Scientist: The target is phosphoribosyl-AMP cyclohydrolase from a Calditrichota bacterium: MSFLRKKKHGSNGHGARQGSGEFVLDDEHQVVLNSRGLVPVVLQDIISDEVLHLGYMDRWALNSTLEEKTVYYYRRSSGRLEKFGEKKGLEYEVKSIKLDRSRRSILMKVLSRDESTVIESSFIHEIEVLTER

The starting antibody Fv, numbered sequentially along each chain, is: VH: EVQLQESGPSLVKPSQTLSLTCSVTGDSITRIFLSWIRKFPGNKLEYMGYIRPSGSPTYHPSLKSRISITRDTSKNQHYLQLSSVTTEDTATYYCANIYFDYWGEGTLVTVSA VL: DIVLTQSPATLSVTPGDSVSLSCRASQSVSNMLHWYQQKSHESPRLLIKYATNLESGIPSRFSGSGSGTDFTLSINSVETEDFGMYFCQQDSTDYWTFGGGTKLEIK

A model of the two together, with the target as the first chain:
């Protein structure tokens, strides 16, 4: 059985984009992939609520993520799929999935399969917020 | 960089099982999708199936009764088996990643009596 | 079972000509249509993905257009290294298919 069904949304005027395609998540939900076949995904730690990463998924990353409940993402610089955290010896379990209002981005709440390990957010460069001028 | 190389016999008799190996260097097969494609005489390409990083395969329906794609993670290889071959299975067999931007060199397999 | 029909089957040209190769799908594949080149005794080489996106390292004389059912690969000013077979491929479902190919040959 395949979770992947690519179809153009059949209803004119309902937001299906010419040339971008859709990825069906379940009977009632789909995401809109951009013109390169990607959707941005925010990964958030389910325990701390810390945003860990902003990455991209293509249809293959989505397929593997949904089938295994383990976060895969598409690394644009290499053109390959990777497991999130694998270079640090970690795997992340998907605990929940939400779409934004337009169905063009995904929020995934995730949990490290190794409970003893704390991952750091990839958002590490702090910039001082300047007030008016 | 990922490199793919097919190996196996070049001649197989009808009714036998064709068995091919794809050896992978430059990355672990536990991180990538790998697929098998064949090119018939006359230049027709046919997708056969792929195997996920988890090891779970997906097969083209026209081949599902005859095909098996498996792997050995310790050798970093994946394998194609196609049973009950006929002369119509004569083709050049390729392994490739799921995005088809990395292909092996291909290996010609002739099925003849 | 999406059939991709490529035309013409053979296209004979002189280096410097500009050409267009057609791929038509039996049903909509959205933008999930990709183009490959295969020269004699070589493995296929990805040129264009998602109908219009030029693969890194491919010369800019190649371009792709179209969506849905009608797709075109264009080569502006053909060079001698461009002769060979060209295939389209769709992956809008798990059951990928390839077109029958267009042979680009020297006139």
């Amino acid at each position: 059985m395949s979770f992947l069904r690519k179809k153009k949304h059949g209803s004119n005027g309902h937001g299906a984009r010419q040339g971008s395609g859709e990825f069906v998540l379940d009977d009632e939900h789909q995401v809109v992939l951009n013109s390169r076949g990607l959707v941005p995904v925010v990964l958030q730690d389910i325990i701390s609520d810390e945003v860990l990463h902003l990455g991209y998924m293509d249809r293959w990353a989505l397929n593997s993520t949904l089938e295994e409940k383990t976060v895969y993402y598409y690394r644009r610089s290499s053109g390959r799929l990777e497991k999130f955290g694998e270079k640090k010896g970690l795997e992340y379990e998907v605990k929940s999935i939400k779409l934004d209002r337009s169905r063009r981005s995904i929020l995934m709440k995730v949990l490290s399969r190794d409970e003893s390990t704390v991952i750091e957010s990839s958002f590490i460069h702090e910039i001082e917020v300047l007030t008016e001028r | 960089e990922v490199q793919l190389q097919e190996s196996g016999p070049s001649l197989v008799k009808p009714s036998q099982t064709l068995s091919l190996t794809c050896s992978v260097t430059g990355d672990s097969i536990t991180r990538i999708f790998l697929s098998w494609i064949r090119k018939f005489p006359g230049n027709k390409l046919e997708y056969m199936g792929y195997i996920r990083p988890s090891g779970s395969p997906t097969y083209h329906p026209s081949l599902k009764s005859r095909i098996s794609i498996t792997r050995d993670t310790s050798k970093n290889q994946h394998y194609l088996q196609l049973s009950s071959v006929t002369t119509e299975d004569t083709a050049t067999y390729y392994c490739a990643n799921i995005y088809f931007d990395y292909w092996g060199e291909g290996t010609l397999v002739t099925v003849s009596a | 079972d999406i059939v991709l029909t490529q035309s013409p089957a053979t296209l004979s040209v002189t280096p410097g000509d500009s050409v267009s190769l057609s791929c038509r799908a039996s049903q909509s594949v959205s933008n999930m249509l990709h183009w490959y080149q295969q020269k004699s005794h070589e493995s296929p080489r990805l040129l264009i993905k998602y109908a219009t996106n030029l693969e890194s390292g491919i010369p800019s004389r190649f371009s792709g257009s179209g969506s849905g059912t009608d797709f075109t690969l264009s080569i502006n000013s053909v060079e001698t290294e461009d002769f060979g077979m060209y295939f389209c491929q769709q992956d809008s479902t798990d059951y990928w298919t390839f077109g029958g190919g267009t042979k680009l040959e020297i006139k």

Colleague: All structures and effects on binding here are computed predictions, not measurements.

Scientist: The antibody's heavy-chain H:Tyr50 rests against the target's Trp60. In which direction does H:Tyr50→Glu push binding?

Colleague: Sharply downward, in the prediction, and no reliable pose emerges. Glutamate probably fails to replace the aromatic surface against the tryptophan, and its charge is costly to bury.

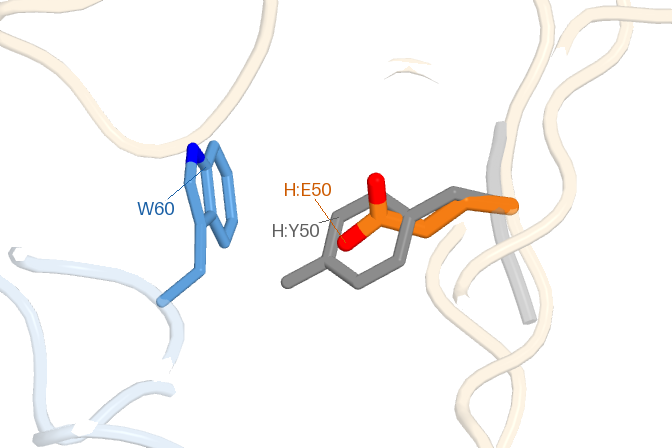
H:Tyr50→Glu is overlaid on the parent's pose by target Trp60, with the old side chain gray, the new orange and the target blue. These views use one predicted model apiece and draw its polar contacts as dashes; the description keeps to bonds found in a majority of the models.

Scientist: H:Tyr50 and H:Ile98 both touch target Trp60, H:Ser54 hydrogen-bonds to target Glu68, and light-chain L:Ser92 grazes target Arg59. Which binds more tightly, H:Tyr50→Gln/H:Ser54→Arg/H:Ile98→Lys/L:Ser92→Val or its parent, the best design so far?

Colleague: The parent, by a wide predicted margin. The candidate cannot be placed with confidence. Two polar replacements beside Trp60 are plausible culprits, though none of the edits is isolated.

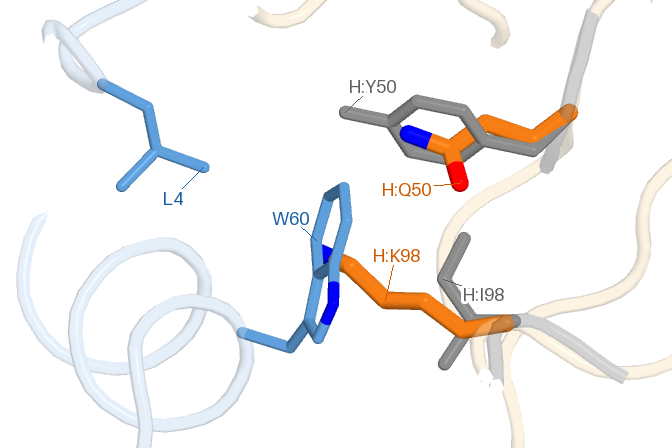
H:Ile98→Lys/H:Tyr50→Gln is overlaid on the parent's pose near target Leu4 and Trp60.

Scientist: H:Arg52 bonds to target Asn63 and Glu67, and H:Tyr99 contacts target Asp58, Trp60, Tyr74 and Leu81. L:Thr52 has no steady partner, while L:Asp91 pairs with target Arg59. How would H:Arg52→Ser/H:Tyr99→Arg/L:Thr52→Ser/L:Asp91→Ser change engagement?

Colleague: Predicted engagement is about unchanged, so the parent stays. The antibody sits differently, with H:Arg99 and L:Ser91 against Trp60 and neither serine at position 52 in steady contact. The new arrangement may offset the lost salt bridges.

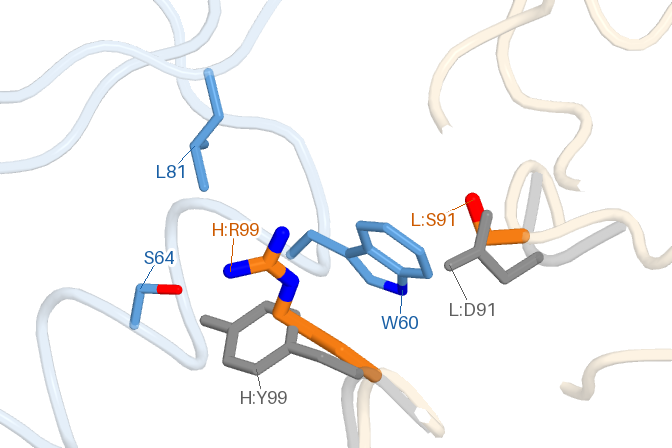
H:Tyr99→Arg/L:Asp91→Ser appears near target Trp60, Ser64 and Leu81, with the parent overlaid on the new pose.

Scientist: H:Phe33 lies against target Trp60 and Leu81, H:Arg52 holds target Asn63 and Glu67, and L:Asp91 and L:Asp94 pair with target Arg59. Which way does H:Phe33→Met/H:Arg52→Asn/L:Asp91→Tyr/L:Asp94→Val push binding?

Colleague: Far downward, as modelled, leaving no dependable pose. Losing an aromatic ring and three salt bridges together is probably too much.

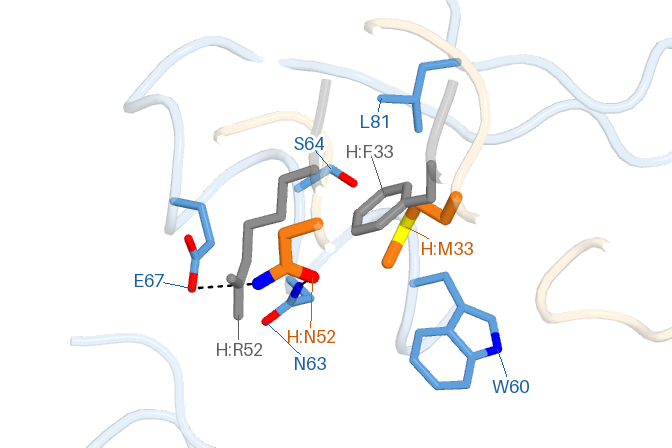
H:Phe33→Met/H:Arg52→Asn is shown with target Trp60, Asn63, Ser64, Glu67 and Leu81.

Scientist: H:Arg31 forms a salt bridge with target Glu86, H:Phe33 touches target Trp60 and Leu81, and L:Ser92 brushes target Arg59. Which binds more tightly, H:Arg31→His/H:Phe33→Tyr/L:Ser92→Tyr or the parent?

Colleague: The candidate is predicted to, and it becomes the parent. H:Tyr33 keeps the packing and adds hydrogen bonds to target Asn63, Ser64 and the Trp60 and Ser64 backbones, while H:Arg52 releases Asn63. H:His31 hydrogen-bonds to Glu86, and L:Tyr92 lies on target Gly19. The hydroxyl of H:Tyr33 seems suited to this helix's polar groups, but any of the three edits could contribute.

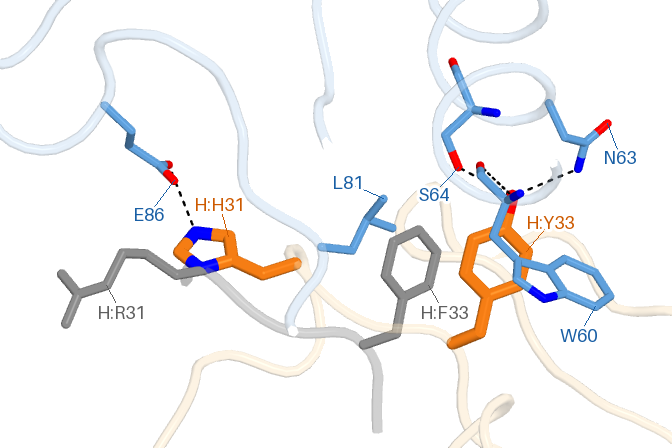
H:Phe33→Tyr/H:Arg31→His is shown with target Trp60, Asn63, Ser64, Leu81 and Glu86.

Scientist: H:Asp27 pairs with target Arg80, H:Tyr33 makes those helix bonds, and H:Pro53 rests on target Tyr72. How would H:Asp27→His/H:Tyr33→Phe/H:Pro53→Val change engagement?

Colleague: It weakens predicted engagement. The pose shifts, H:His27 only grazes target Leu81, H:Phe33 packs without hydrogen bonds, and H:Val53 makes glancing contacts. H:Ser54 also stops packing against target Glu68. The lost polar bonds may matter, as may the proline.

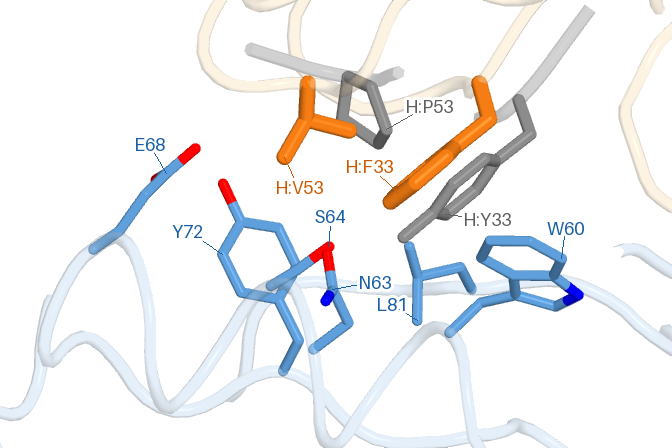
H:Tyr33→Phe/H:Pro53→Val is shown with target Trp60, Asn63, Ser64, Glu68, Tyr72 and Leu81.

Scientist: H:Tyr33 grips the helix, H:Thr58 has no steady contact, L:Asn31 bonds to the target's Ser35 backbone, and L:Tyr92 covers target Gly19. In which direction does H:Tyr33→Ile/H:Thr58→Ile/L:Asn31→Ala/L:Tyr92→Phe push binding?

Colleague: Steeply downward in the prediction, with no trustworthy pose. Every edit removes a polar group, and H:Ile33 also lacks the ring, so both hydrogen bonding and packing probably suffer.

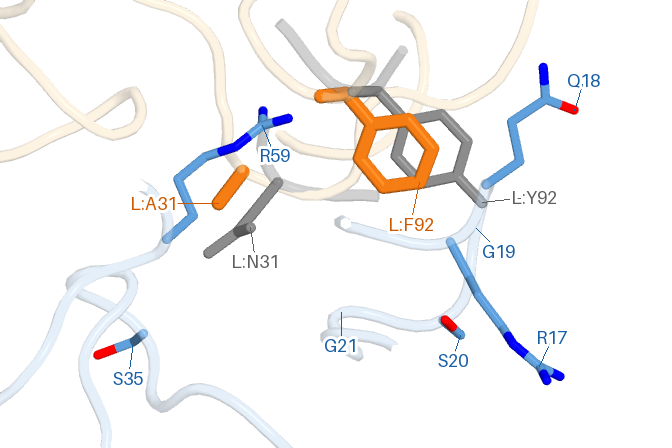
L:Tyr92→Phe/L:Asn31→Ala is shown with target Arg17 through Gly21, Ser35 and Arg59.

Scientist: L:Thr52 makes no lasting target contact. Which binds more tightly, L:Thr52→Lys or the parent?

Colleague: Neither; the predictions look equivalent, and the parent stays. Lysine finds no partner either, presumably because it sits outside the interface.

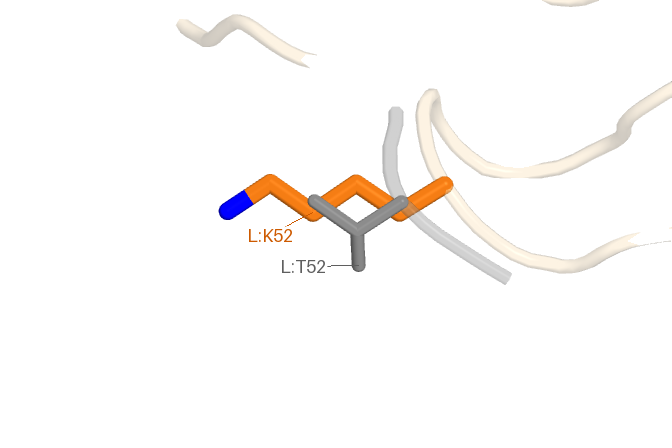
L:Thr52→Lys is shown with no target residue close enough to draw.

Scientist: H:Pro53 leans on target Tyr72. How would H:Pro53→Val alone change engagement?

Colleague: Modelled engagement weakens. Valine touches target Tyr72 and Leu81, but the pose shifts and H:Ser54 loses a hydrogen bond to target Glu67. Proline's constrained backbone may hold this loop in a useful shape. That could also explain the earlier loss involving H:Val53, so it cannot be pinned on the missing H:Tyr33 hydroxyl.

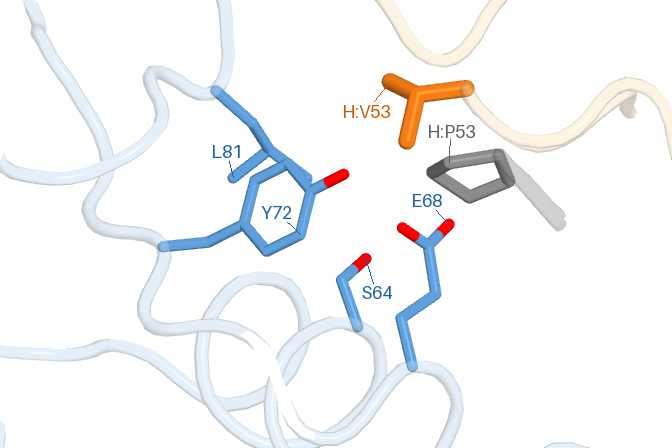
H:Pro53→Val is shown with target Ser64, Glu68, Tyr72 and Leu81.

Scientist: H:Tyr33 and H:Ile98 touch target Trp60, L:Tyr92 meets target Gly19, and L:Tyr95 has no steady partner. Which way does H:Tyr33→Phe/H:Ile98→Asp/L:Tyr92→Ile/L:Tyr95→Gly push binding?

Colleague: Far downward, as computed, and its placement is uncertain. A carboxylate beside Trp60 could be costly, and glycine could loosen the light-chain loop, but these effects cannot be separated.

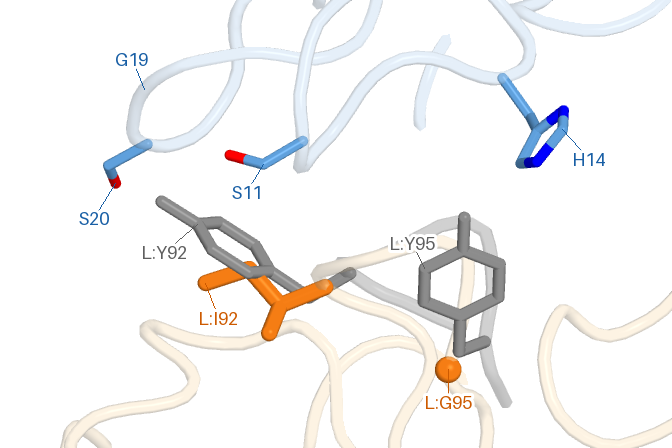
L:Tyr92→Ile/L:Tyr95→Gly is overlaid on the parent's pose near target Ser11, His14, Gly19 and Ser20.

Scientist: H:Ser56 only just reaches target Glu67. Which binds more tightly, H:Ser56→Arg or the parent?

Colleague: The candidate, by prediction, and it becomes the parent. H:Arg56 forms a salt bridge with Glu67. Its long, positive side chain probably spans a gap that serine cannot, and here the gain belongs to a single edit.

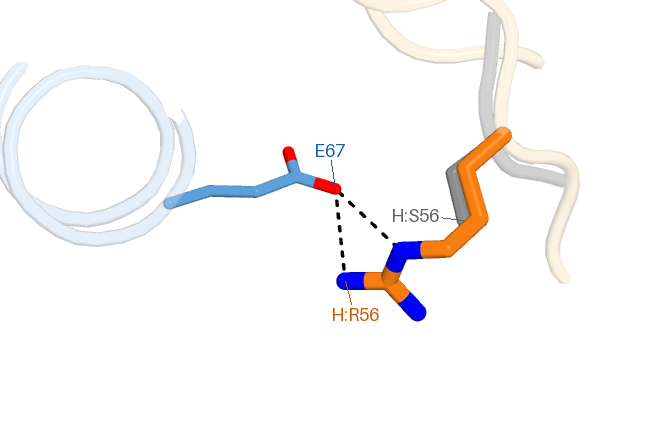
H:Ser56→Arg is shown with target Glu67.

Scientist: H:His31 bonds to target Glu86, H:Tyr33 fits against the target's Trp60 helix and Leu81, and H:Asp101 has no steady contact. How would H:His31→Thr/H:Tyr33→Trp/H:Asp101→Gly change engagement?

Colleague: It greatly weakens predicted engagement, with no convincing pose. Tryptophan may be too bulky here and lacks tyrosine's hydroxyl, though the other edits may share the blame.

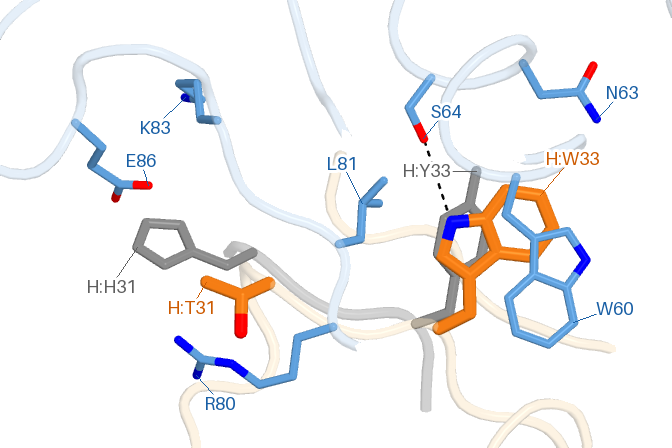
H:Tyr33→Trp/H:His31→Thr is shown with target residues including Trp60, Asn63, Ser64, Arg80 and Glu86.

Scientist: H:Tyr99 hydrogen-bonds to target Asp58 and nestles against target Trp60 and Tyr74. In which direction does H:Tyr99→His push binding?

Colleague: Downward, as modelled. Histidine keeps the bond and both aromatic neighbors, but no longer packs against Asp58. The pose shifts: H:His31 trades target Glu86 for Arg80, H:Val2 bonds to the target's Ser78 backbone, and H:Pro53 leaves target Tyr72. The smaller ring may fill the site less well in this parent.

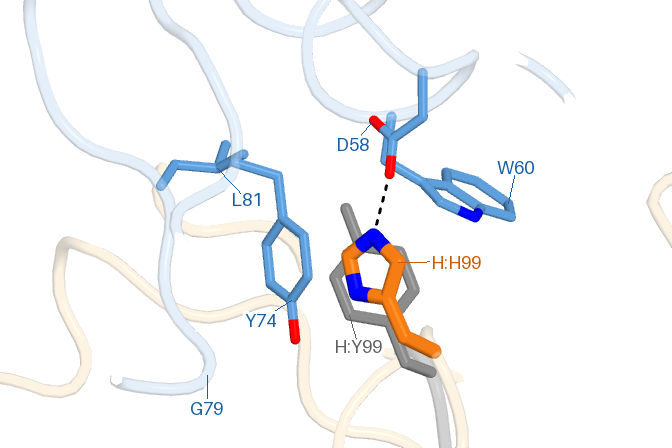
H:Tyr99→His is shown with target Asp58, Trp60, Tyr74, Gly79 and Leu81.

Scientist: H:Tyr50 still lies against target Trp60. Which binds more tightly, H:Tyr50→Ser or the parent?

Colleague: The parent is predicted to, by far, and the candidate has no reliable pose. Since neutral serine and charged glutamate both fare badly, losing the ring is the likely common cause.

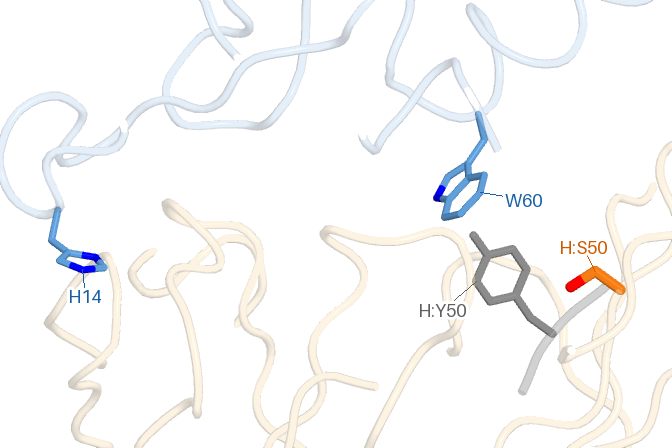
H:Tyr50→Ser is shown with target His14 and Trp60.

Scientist: H:Arg52 now merely brushes target Asn63 and Glu67, and H:Tyr99 contacts target Asp58, Trp60 and Tyr74. L:Asp91 pairs with target Arg59, and L:Trp96 touches target Trp60. How would H:Arg52→Ser/H:Tyr99→His/L:Asp91→Ser/L:Trp96→Phe change engagement?

Colleague: It strengthens predicted engagement, and all four edits carry forward. Neither serine makes steady contact, H:His99 bonds to Asp58 beside Trp60 and Tyr74, and L:Phe96 stays on Trp60. In the shifted pose, H:Val2 gains target Ser78 and Gly79, H:His31 moves from target Glu86 to Arg80, and H:Tyr33 loses its bond to the target's Ser64 backbone. H:His99 alone is unfavorable, so context matters: the smaller side chains may together let the antibody settle into this position.

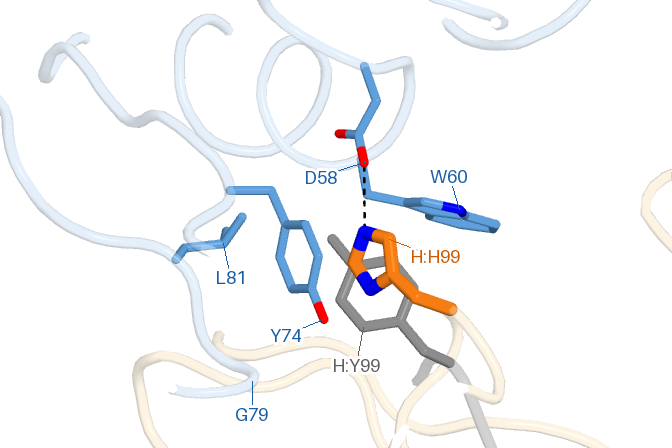
H:Tyr99→His is shown among target Asp58, Trp60, Tyr74, Gly79 and Leu81.

Scientist: H:Ile32 rests against target Arg80. Which way does H:Ile32→Phe push binding?

Colleague: Downward, in the prediction. The ring touches target Gly79 and Arg80, and H:Pro53 and H:Tyr102 gain contacts. However, H:Val2 loses target Ser78 and Gly79, and H:Arg56 loses a bond to target Ser11. The added bulk may crowd H:Val2 away.

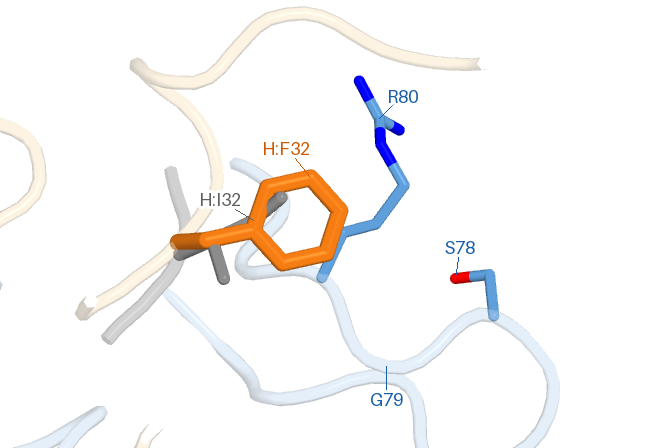
H:Ile32→Phe is shown with target Ser78, Gly79 and Arg80.

Scientist: H:His31 bonds to target Arg80 and Leu81, and H:Ile32 touches Arg80. H:His99 contacts target Asp58, Trp60 and Tyr74, and H:Asp101 now hydrogen-bonds to Tyr74. Which binds more tightly, H:His31→Tyr/H:Ile32→Tyr/H:His99→Arg/H:Asp101→Ser or the parent?

Colleague: The parent, by a large computed margin. H:Tyr31 adds target Glu86, H:Tyr32 adds target Gly79, and H:Arg99 forms a salt bridge with Asp58 but leaves Trp60. H:Ser101 has no steady partner, and as the pose shifts, H:Val2 and H:Ser54 lose their hydrogen bonds. The new contacts apparently cannot repay these losses.

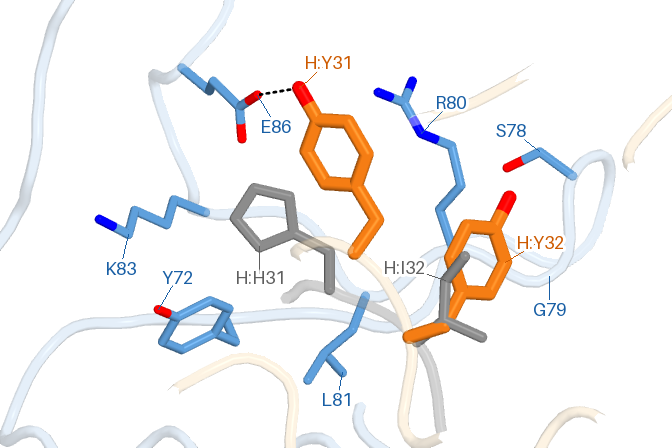
H:His31→Tyr/H:Ile32→Tyr is shown with target residues including Gly79, Arg80, Leu81 and Glu86.

Scientist: Which design is best overall?

Colleague: The one carrying H:Arg31→His/H:Phe33→Tyr/H:Arg52→Ser/H:Ser56→Arg/H:Tyr99→His/L:Asp91→Ser/L:Ser92→Tyr/L:Trp96→Phe. Its predicted binding is far better than the start's, with moderate confidence in the interface. Its sequence is: VH: EVQLQESGPSLVKPSQTLSLTCSVTGDSITHIYLSWIRKFPGNKLEYMGYISPSGRPTYHPSLKSRISITRDTSKNQHYLQLSSVTTEDTATYYCANIHFDYWGEGTLVTVSA VL: DIVLTQSPATLSVTPGDSVSLSCRASQSVSNMLHWYQQKSHESPRLLIKYATNLESGIPSRFSGSGSGTDFTLSINSVETEDFGMYFCQQSYTDYFTFGGGTKLEIK

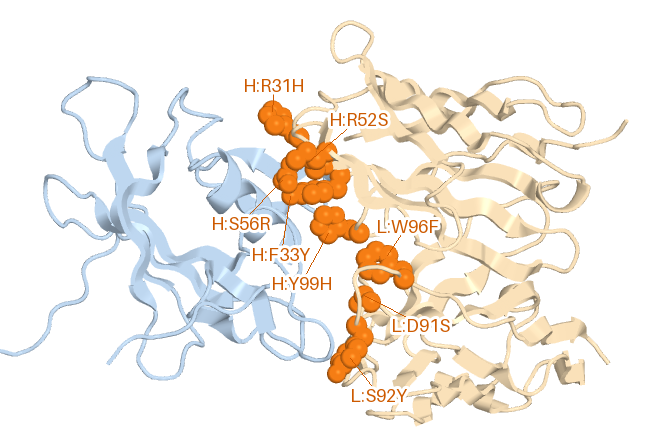
The whole complex shows the target in pale blue and the antibody in pale orange, with changed side chains as orange spheres.

Scientist: What does this target want from a binder?

Colleague: The predictions favor rings and nonpolar side chains around target Trp60: H:Tyr33, H:Tyr50, H:Ile98, H:His99 and L:Phe96. The evidence is clearest for H:Tyr50, while H:Tyr33 and H:His99 also supply hydrogen bonds. Around that core, they favor complementary charges, with H:Arg56 facing target Glu67. The best design also pairs H:Asp27, L:Glu55 and L:Asp94 with target Arg80, Arg76 and Arg59, respectively, and lays L:Tyr92 over target Gly19, though none of these is tested alone.

They favor keeping rigid H:Pro53 and avoiding extra bulk at H:Ile32, and disfavor removing the H:Tyr50 ring. Charging H:Ile98 or putting methionine, isoleucine or tryptophan at H:Tyr33 looks risky, though only combined edits show it. Histidine in place of H:Tyr99 is favored only with its accompanying edits, so that position is best judged together with its neighbors.